The surface that this nanobody covers on the ERCC4 domain-containing protein EP364R is built from strands, their neighboring loops and a short piece of helix. It mixes aromatic and aliphatic side chains with charged ones, and it offers exposed backbone for hydrogen bonding.

The target sequence: MVIQVDTREHKSEWERIQSQFDSLGVQYFRSKLYCGDYQSLENAKLCIDRKKDLQEICGNICQQHERFKAELIRAREAGIQLIILCEHGSDIKSVGDVYFWENPRKHKVIWKTVNGKKVKTVISDKAVDGCQLYKSLCTIRDKYGVRFEFCTKEETGRRIVELLT

The starting nanobody (VHH): EVQLLESGGGLVQPGGSLRLSCAASGFTSSSNPASWVRQAPGKGPEWVSAIDDDGGNTDYADSVKGRFTISRDNSKNTLYLQMNSLRAEDTAVYYCAKFDIVNGRSSVYRGQGTLVTVSS

Folding the sequences together gives this model.
């Protein structure tokens, strides 16, 4: 298997994944992809788009919705099965686990000065919770045919090879 | 309608040189990324080299670095592989491969290949 790696993948993330591919003996090269981040030369109908965590997915859905939706449509129209591989960590192994995810930004606290005193202030009370994200992922999966897969950052290279095989 | 035609293969002595060409037609974009892959008898495909759509980025397998040079001429829809300092282990059928969207469907295309034989 030879894996094409999109040239726009962030340098530090790529260096980690490159090291994992090297440990697995996988052949790869850097060249611009039509969509996603990773694709096998042996299968033009399957592509992986890497997300670092559930917060990045929240950002795609809420803040970058039109860009995210456009890539989902672009893949579907080209007959490409898109797999979103989320490196969130060991607590999230499937879409079902997302339901119980406690979004740390929902209770993020900072210190602000009010009337000359420091007070503990909750910010981001409007952050998406796990239940809301789960429902959104199910809707996206059903509407666009995309798959959601999960791993730890240490597993990413192995999971990419497994999913592209 | 979609075609890739490799040429330039042949019999050459170790240390010799060959230049392979791949002429492309019927693609939706002349700028799509392209690669050379080779297959020795009885072995699986081995990636050799790749070049970006505009020629700005190239990459090579460790086994050919410093000996092979990939290039392209988008005005002619042609991909090249200059092979120098050839070795017996370079003996293989060489294919060019190109990804494209044709008739609304994503596919990878490759030609019939050109045989390179390196023999003393």
């Amino acid at each position: 298997m030879v894996i094409q790696v999109d040239t726009r993948e962030h340098k530090s993330e790529w260096e980690r994944i490159q090291s994992q591919f090297d440990s697995l003996g996988v052949q790869y090269f850097r060249s611009k992809l039509y969509c996603g981040d990773y694709q096998s030369l042996e299968n033009a109908k399957l592509c992986i788009d890497r997300k670092k965590d559930l917060q990045e997915i929240c950002g795609n859905i809420c803040q970058q919705h039109e860009r995210f939706k456009a890539e989902l449509i672009r893949a579907r129209e080209a007959g490409i099965q898109l797999i979103i591989l989320c490196e969130h960590g060991s607590d999230i192994k499937s879409v079902g686990d997302v339901y119980f995810w406690e979004n740390p930004r929902k209770h993020k606290v900072i210190w602000k000065t009010v009337n000359g005193k420091k007070v503990k202030t909750v910010i981001s009370d409007k952050a998406v919770d796990g239940c809301q994200l789960y429902k959104s992922l199910c809707t996206i999966r059903d509407k666009y045919g995309v798959r959601f897969e999960f791993c730890t950052k240490e597993e990413t290279g192995r999971r990419i090879v497994e999913l592209l095989t | 309608e979609v075609q890739l035609l490799e040429s330039g293969g042949g019999l050459v002595q170790p240390g010799g040189s060959l230049r392979l060409s791949c002429a492309a037609s019927g693609f939706t974009s002349s700028s799509n990324p392209a690669s050379w892959v080779r297959q020795a008898p009885g072995k699986g495909p081995e990636w050799v080299s790749a070049i970006d759509d505009d020629g700005g980025n190239t990459d090579y397998a460790d086994s050919v670095k410093g000996r092979f040079t990939i290039s392209r001429d988008n005005s002619k829809n042609t991909l090249y592989l200059q092979m120098n300092s050839l070795r017996a282990e370079d003996t293989a059928v060489y294919y060019c491969a190109k990804f494209d969207i044709v008739n609304g469907r994503s596919s990878v295309y490759r030609g019939q290949g050109t045989l390179v034989t390196v023999s003393s």

Residues are numbered sequentially along each chain, not by an antibody scheme. Each mutant is compared with the parent sequence, meaning the best design up to that point. All structures and outcomes here are computed, and none has been measured in the lab.

In the starting complex, the binder's CDR2 and framework residue Trp47 lie against target Val2, Phe29, Ser31 and Lys32. CDR3 covers target Tyr34, Ala44, Lys45, Ala78 and Ile80.

The first mutant, D53Y in CDR2, is expected to be a weaker binder. In the parent sequence, Asp53 forms a salt bridge with target Lys32. Tyrosine removes the negative charge and adds a bulky ring, either of which could be costly. The mutant has no reliably modelled position on the target, so its own contacts are unknown.

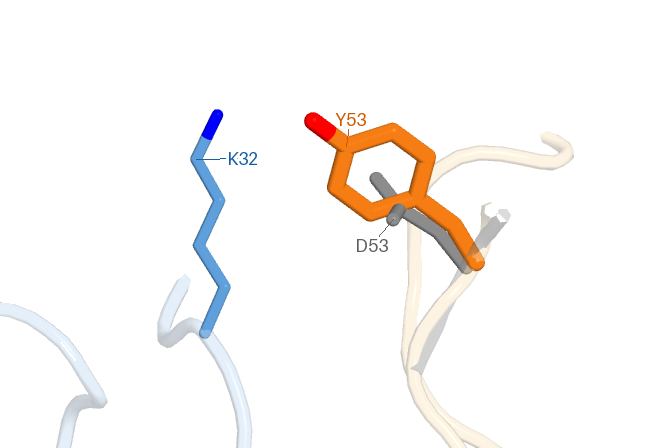
D53Y beside target Lys32, with the old side chain in gray, the new one in orange and the target in blue. In every panel, a dashed line is a polar contact in that particular model; only those that persist from model to model count as bonds in the text.

With S106V in CDR3, predicted affinity is much lower. Binder Ser106 hydrogen-bonds to the backbone of target Ala44 and rests against Ile80, while its own backbone bonds to target Lys45 and to the backbone of Ala78. The valine mutant cannot be placed with confidence. Valine branches right next to the main chain, and it may be too wide for such a close approach.

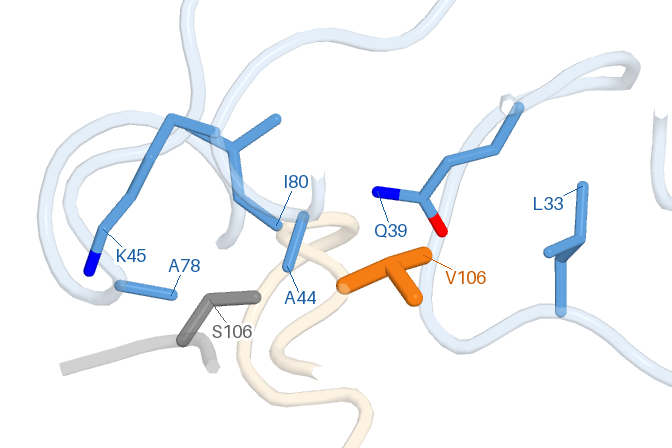
S106V laid onto the parent's pose, among target Leu33, Gln39, Ala44, Lys45, Ala78 and Ile80.

Next door, R105Y sharply reduces predicted binding. Binder Arg105 sits near target Lys45, so removing its positive charge might seem helpful. Yet the tyrosine mutant yields no dependable complex, and the original contacts do not explain why.

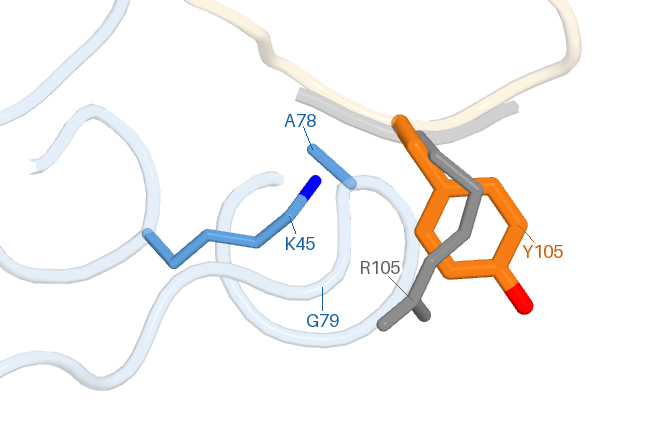
R105Y with target Lys45, Ala78 and Gly79.

P33L, in CDR1, is expected to make a far weaker binder. Binder Pro33 only grazes target Gln4, Ser31 and Lys32, and the leucine version has no well-defined binding mode. Proline is compact and restricts the backbone, so its value may lie in shaping the loop or in fitting a small space.

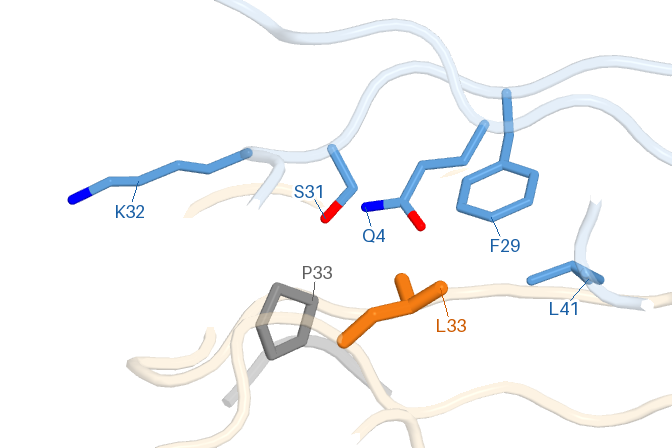
P33L near target Gln4, Phe29, Ser31, Lys32 and Leu41.

Predicted affinity is much higher with D59V in CDR2. Both the old aspartate and the new valine lie against target Phe29, but a hydrocarbon side chain probably suits that ring better than a carboxylate, which is costly to pull out of water.

The interface also adjusts elsewhere. The backbone of binder Tyr60 gains a hydrogen bond to target Gln27, and binder Phe99 trades its contact with target Tyr34 for Gln39 and Leu41. D59V becomes part of the parent sequence.

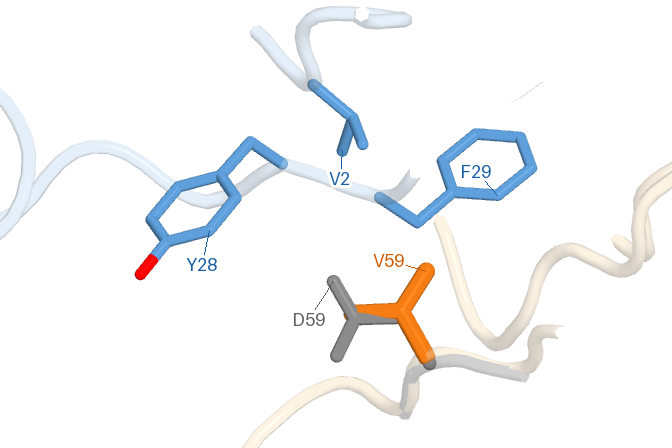
D59V with target Val2, Tyr28 and Phe29, the earlier binder laid onto the new pose.

D52W, also in CDR2, greatly lowers predicted affinity. In the parent sequence, Asp52 nestles against target Phe29 and Ser31. Tryptophan could in principle pair with the phenylalanine ring, but no trustworthy pose emerges. There may simply be too little room for it.

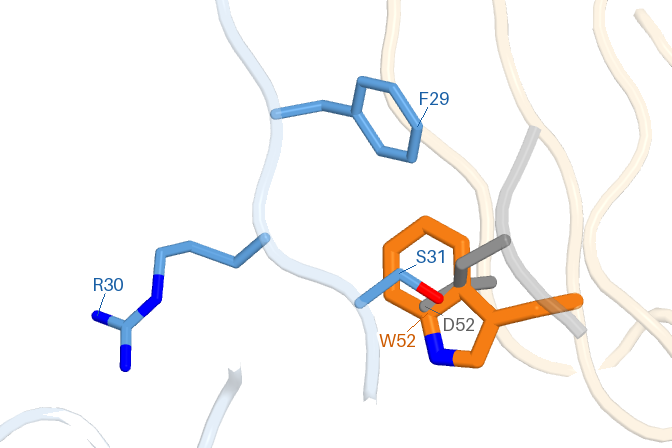
D52W next to target Phe29, Arg30 and Ser31.

D53E leaves predicted binding essentially unchanged. In the current parent sequence, Asp53 makes only glancing contact with target Lys32. The longer glutamate lies against that lysine and hydrogen-bonds to its backbone. The cost of ordering a more flexible side chain may cancel the benefit, and Asp53 stays.

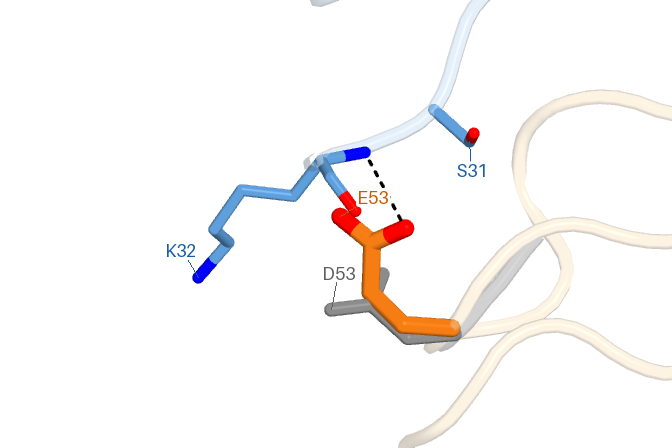
D53E with target Ser31 and Lys32.

The CDR1 mutant S31F is expected to bind about as well as the parent sequence. The binder's Ser31 has no consistent target contact at this stage, whereas phenylalanine reaches target Lys32, Leu33 and Tyr34. The contacts do not reveal why this added packing brings no gain, and the mutation is not kept.

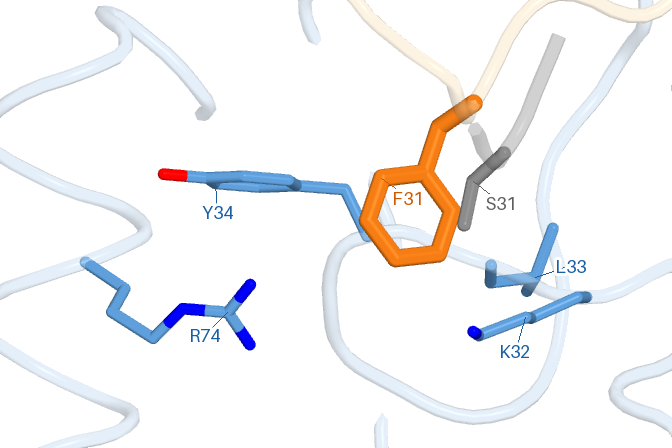
Binder mutation S31F with target Lys32, Leu33, Tyr34 and Arg74.

For G104F in CDR3, predicted binding is reduced. Binder Gly104 brushes target Glu77 and Ala78, and phenylalanine likewise only skims those residues and Gly79. Binder Ile101 does pick up a contact with target Ala78. The new ring finds little to cover, and the loop may miss the backbone freedom of glycine, which remains in the parent sequence.

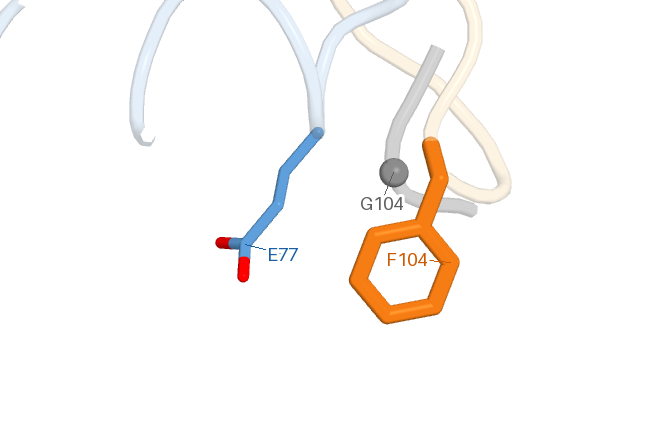
G104F beside target Glu77.

R105K makes no appreciable difference to predicted affinity. Binder Arg105 now sits loosely along target Arg76 through Gly79. Lysine keeps the positive charge and adds a hydrogen bond to the backbone of target Glu77. At the rim of an interface, where water competes, such a bond may be worth little. Arginine is retained.

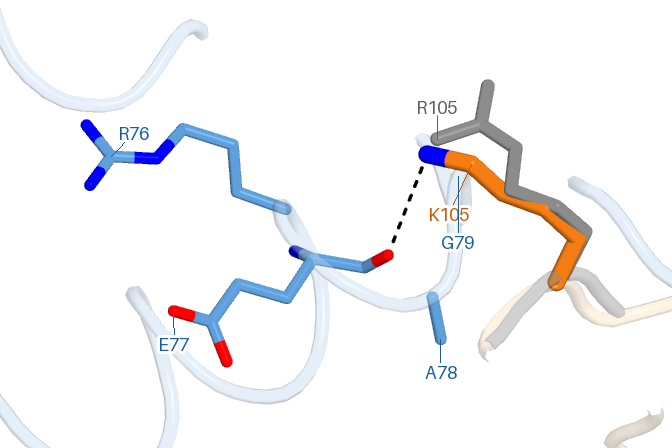
R105K along target Arg76, Glu77, Ala78 and Gly79.

I101R in CDR3 is expected to be a much weaker binder. Ile101 of the parent sequence leans on target Tyr34, while the arginine mutant cannot be positioned reliably. A long, charged side chain is probably a poor substitute for compact hydrophobic packing on this ring.

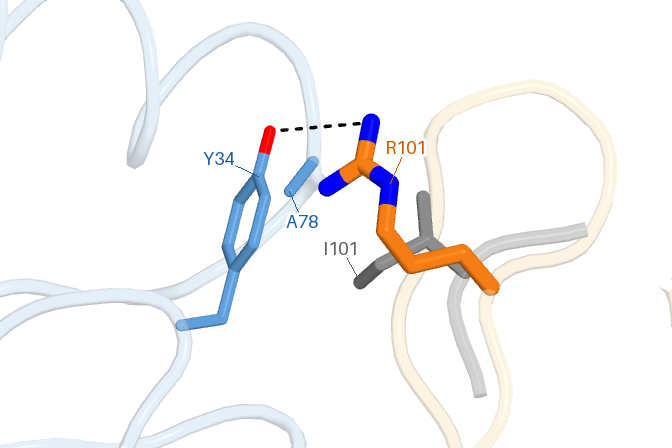
I101R with target Tyr34 and Ala78.

Predicted binding holds steady with R105L, and the parent sequence stays as it is. Like arginine, leucine makes only light contact with target Glu77, Ala78 and Gly79. Binder position 105 therefore does not appear to need a charge. Tyrosine may have fared badly because of its rigid ring, although it was tried before D59V and the comparison is imperfect.

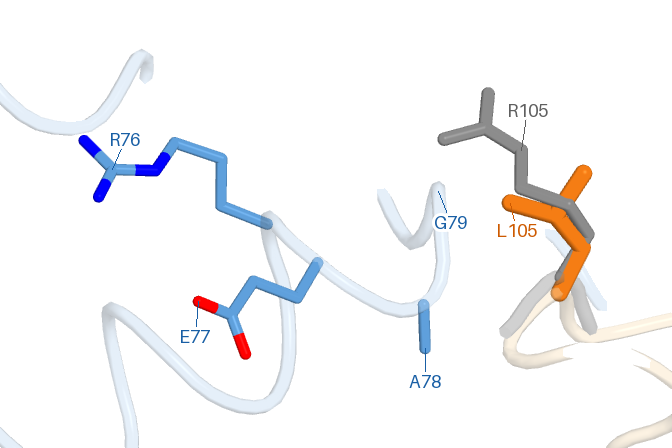
R105L along target Arg76, Glu77, Ala78 and Gly79.

S106A improves predicted binding. Alanine gives up the serine's hydrogen bond to the backbone of target Ala44, but it still fits against Ala44 and Ile80 and keeps the main-chain bonds to target Lys45 and Ala78. Binder Phe99 also returns to target Tyr34, leaving Gln39 and Leu41. A plausible reading is that this tight, largely nonpolar spot suits a methyl group better than a hydroxyl, even a hydrogen-bonded one. S106A joins D59V in the parent sequence.

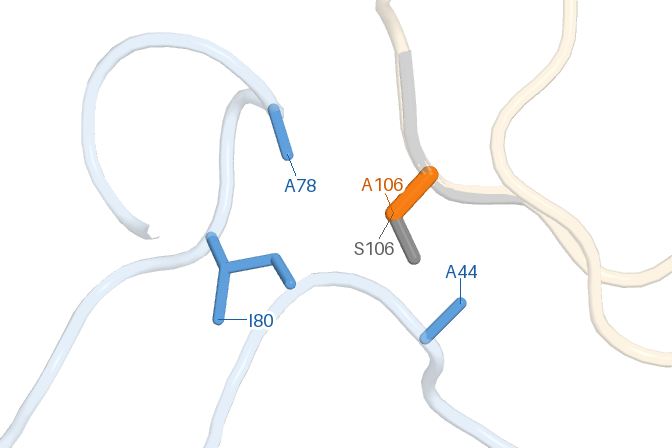
S106A among target Ala44, Ala78 and Ile80.

The I101V mutant is expected to be a stronger binder. Isoleucine contacts target Tyr34, and valine keeps that contact while also settling against target Ala78. Since valine is one carbon smaller, it may let CDR3 sit closer while preserving the branched, hydrophobic character that arginine lacked. I101V is carried forward.

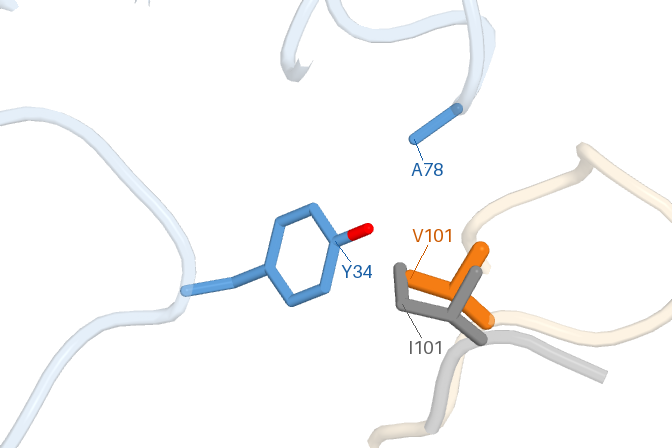
I101V with target Tyr34 and Ala78.

With A106E, predicted affinity falls steeply. Binder Ala106 is tucked against target Ala44 and Ile80, with its backbone bonded to Lys45 and Ala78, and the glutamate mutant gives no convincing complex. Glutamate would bring both bulk and charge to a site that seems to have little room for either.

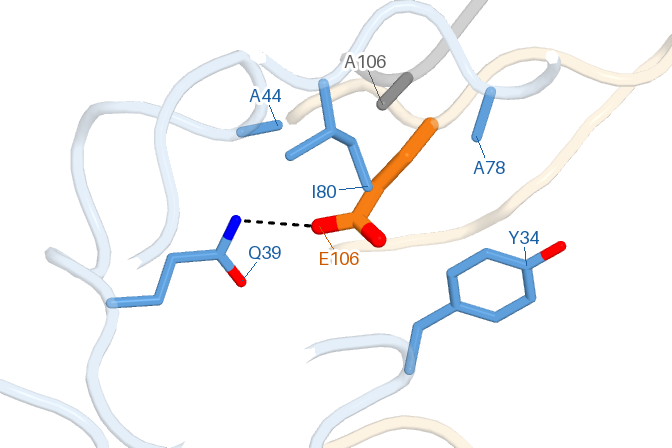
A106E among target Tyr34, Gln39, Ala44, Ala78 and Ile80.

A106L is expected to bind far more weakly than the parent sequence. Leucine still touches target Ala44 and Ile80 and keeps the backbone bond to Ala78, but the bond to Lys45 is gone. Binder Ser31 and Phe99 both lose their packing on target Tyr34, with Phe99 moving to target Leu41, and binder Asn57 no longer lies against target Arg30. Together with the valine and glutamate mutants, this suggests a size limit at position 106 that hydrophobicity cannot overcome.

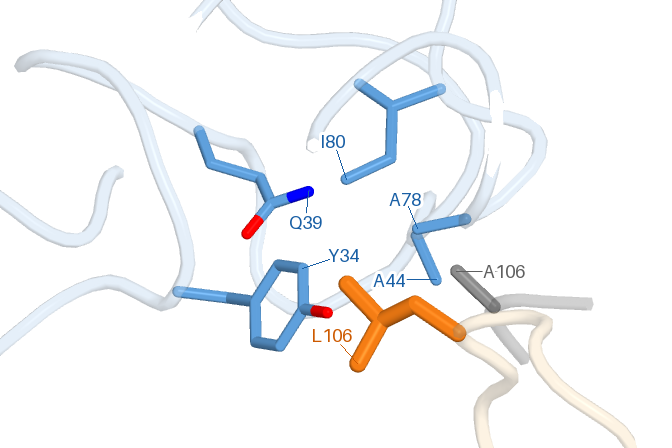
A106L among target Tyr34, Gln39, Ala44, Ala78 and Ile80.

The best design overall carries D59V, I101V and S106A. Its predicted affinity is much higher than that of the starting nanobody, and its interface is modelled with confidence.

Its sequence: EVQLLESGGGLVQPGGSLRLSCAASGFTSSSNPASWVRQAPGKGPEWVSAIDDDGGNTVYADSVKGRFTISRDNSKNTLYLQMNSLRAEDTAVYYCAKFDVVNGRASVYRGQGTLVTVSS

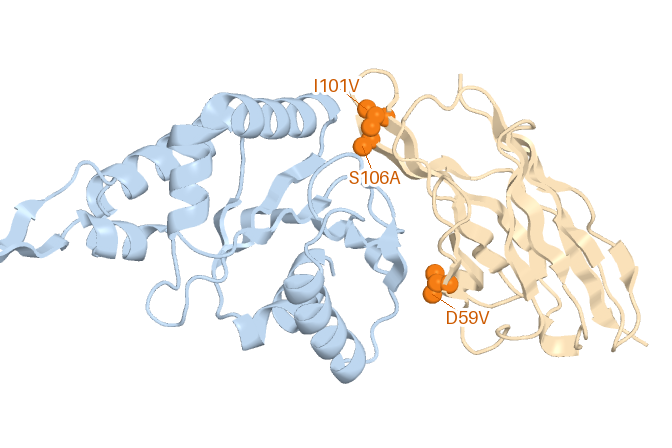
The whole final complex, with the target in pale blue, the binder in pale orange and the side chains that differ from the start as orange spheres.

For this target, the predictions favor compact, nonpolar side chains at three binder positions. Valine at 59 covers target Phe29, and valine at 101 meets target Tyr34 and Ala78. Alanine at 106 fits against target Ala44 and Ile80 while its backbone bonds to Lys45 and Ala78. Around them, binder Trp47 and Phe99 supply aromatic packing, Ala50 adds to the cover on target Phe29, and binder Ser31, Asn57 and Tyr60 contribute hydrogen bonds.

The predictions argue against anything larger than serine at binder position 106, arginine at 101, and the bulky replacements tried for Pro33, Asp52, Asp53 and Gly104. Position 105 accepts arginine, lysine or leucine, though tyrosine is disfavored. Extra contacts from positions 31, 53 and 105 leave predicted binding unchanged, so a close fit at the existing contact points appears to matter more than reaching for new ones.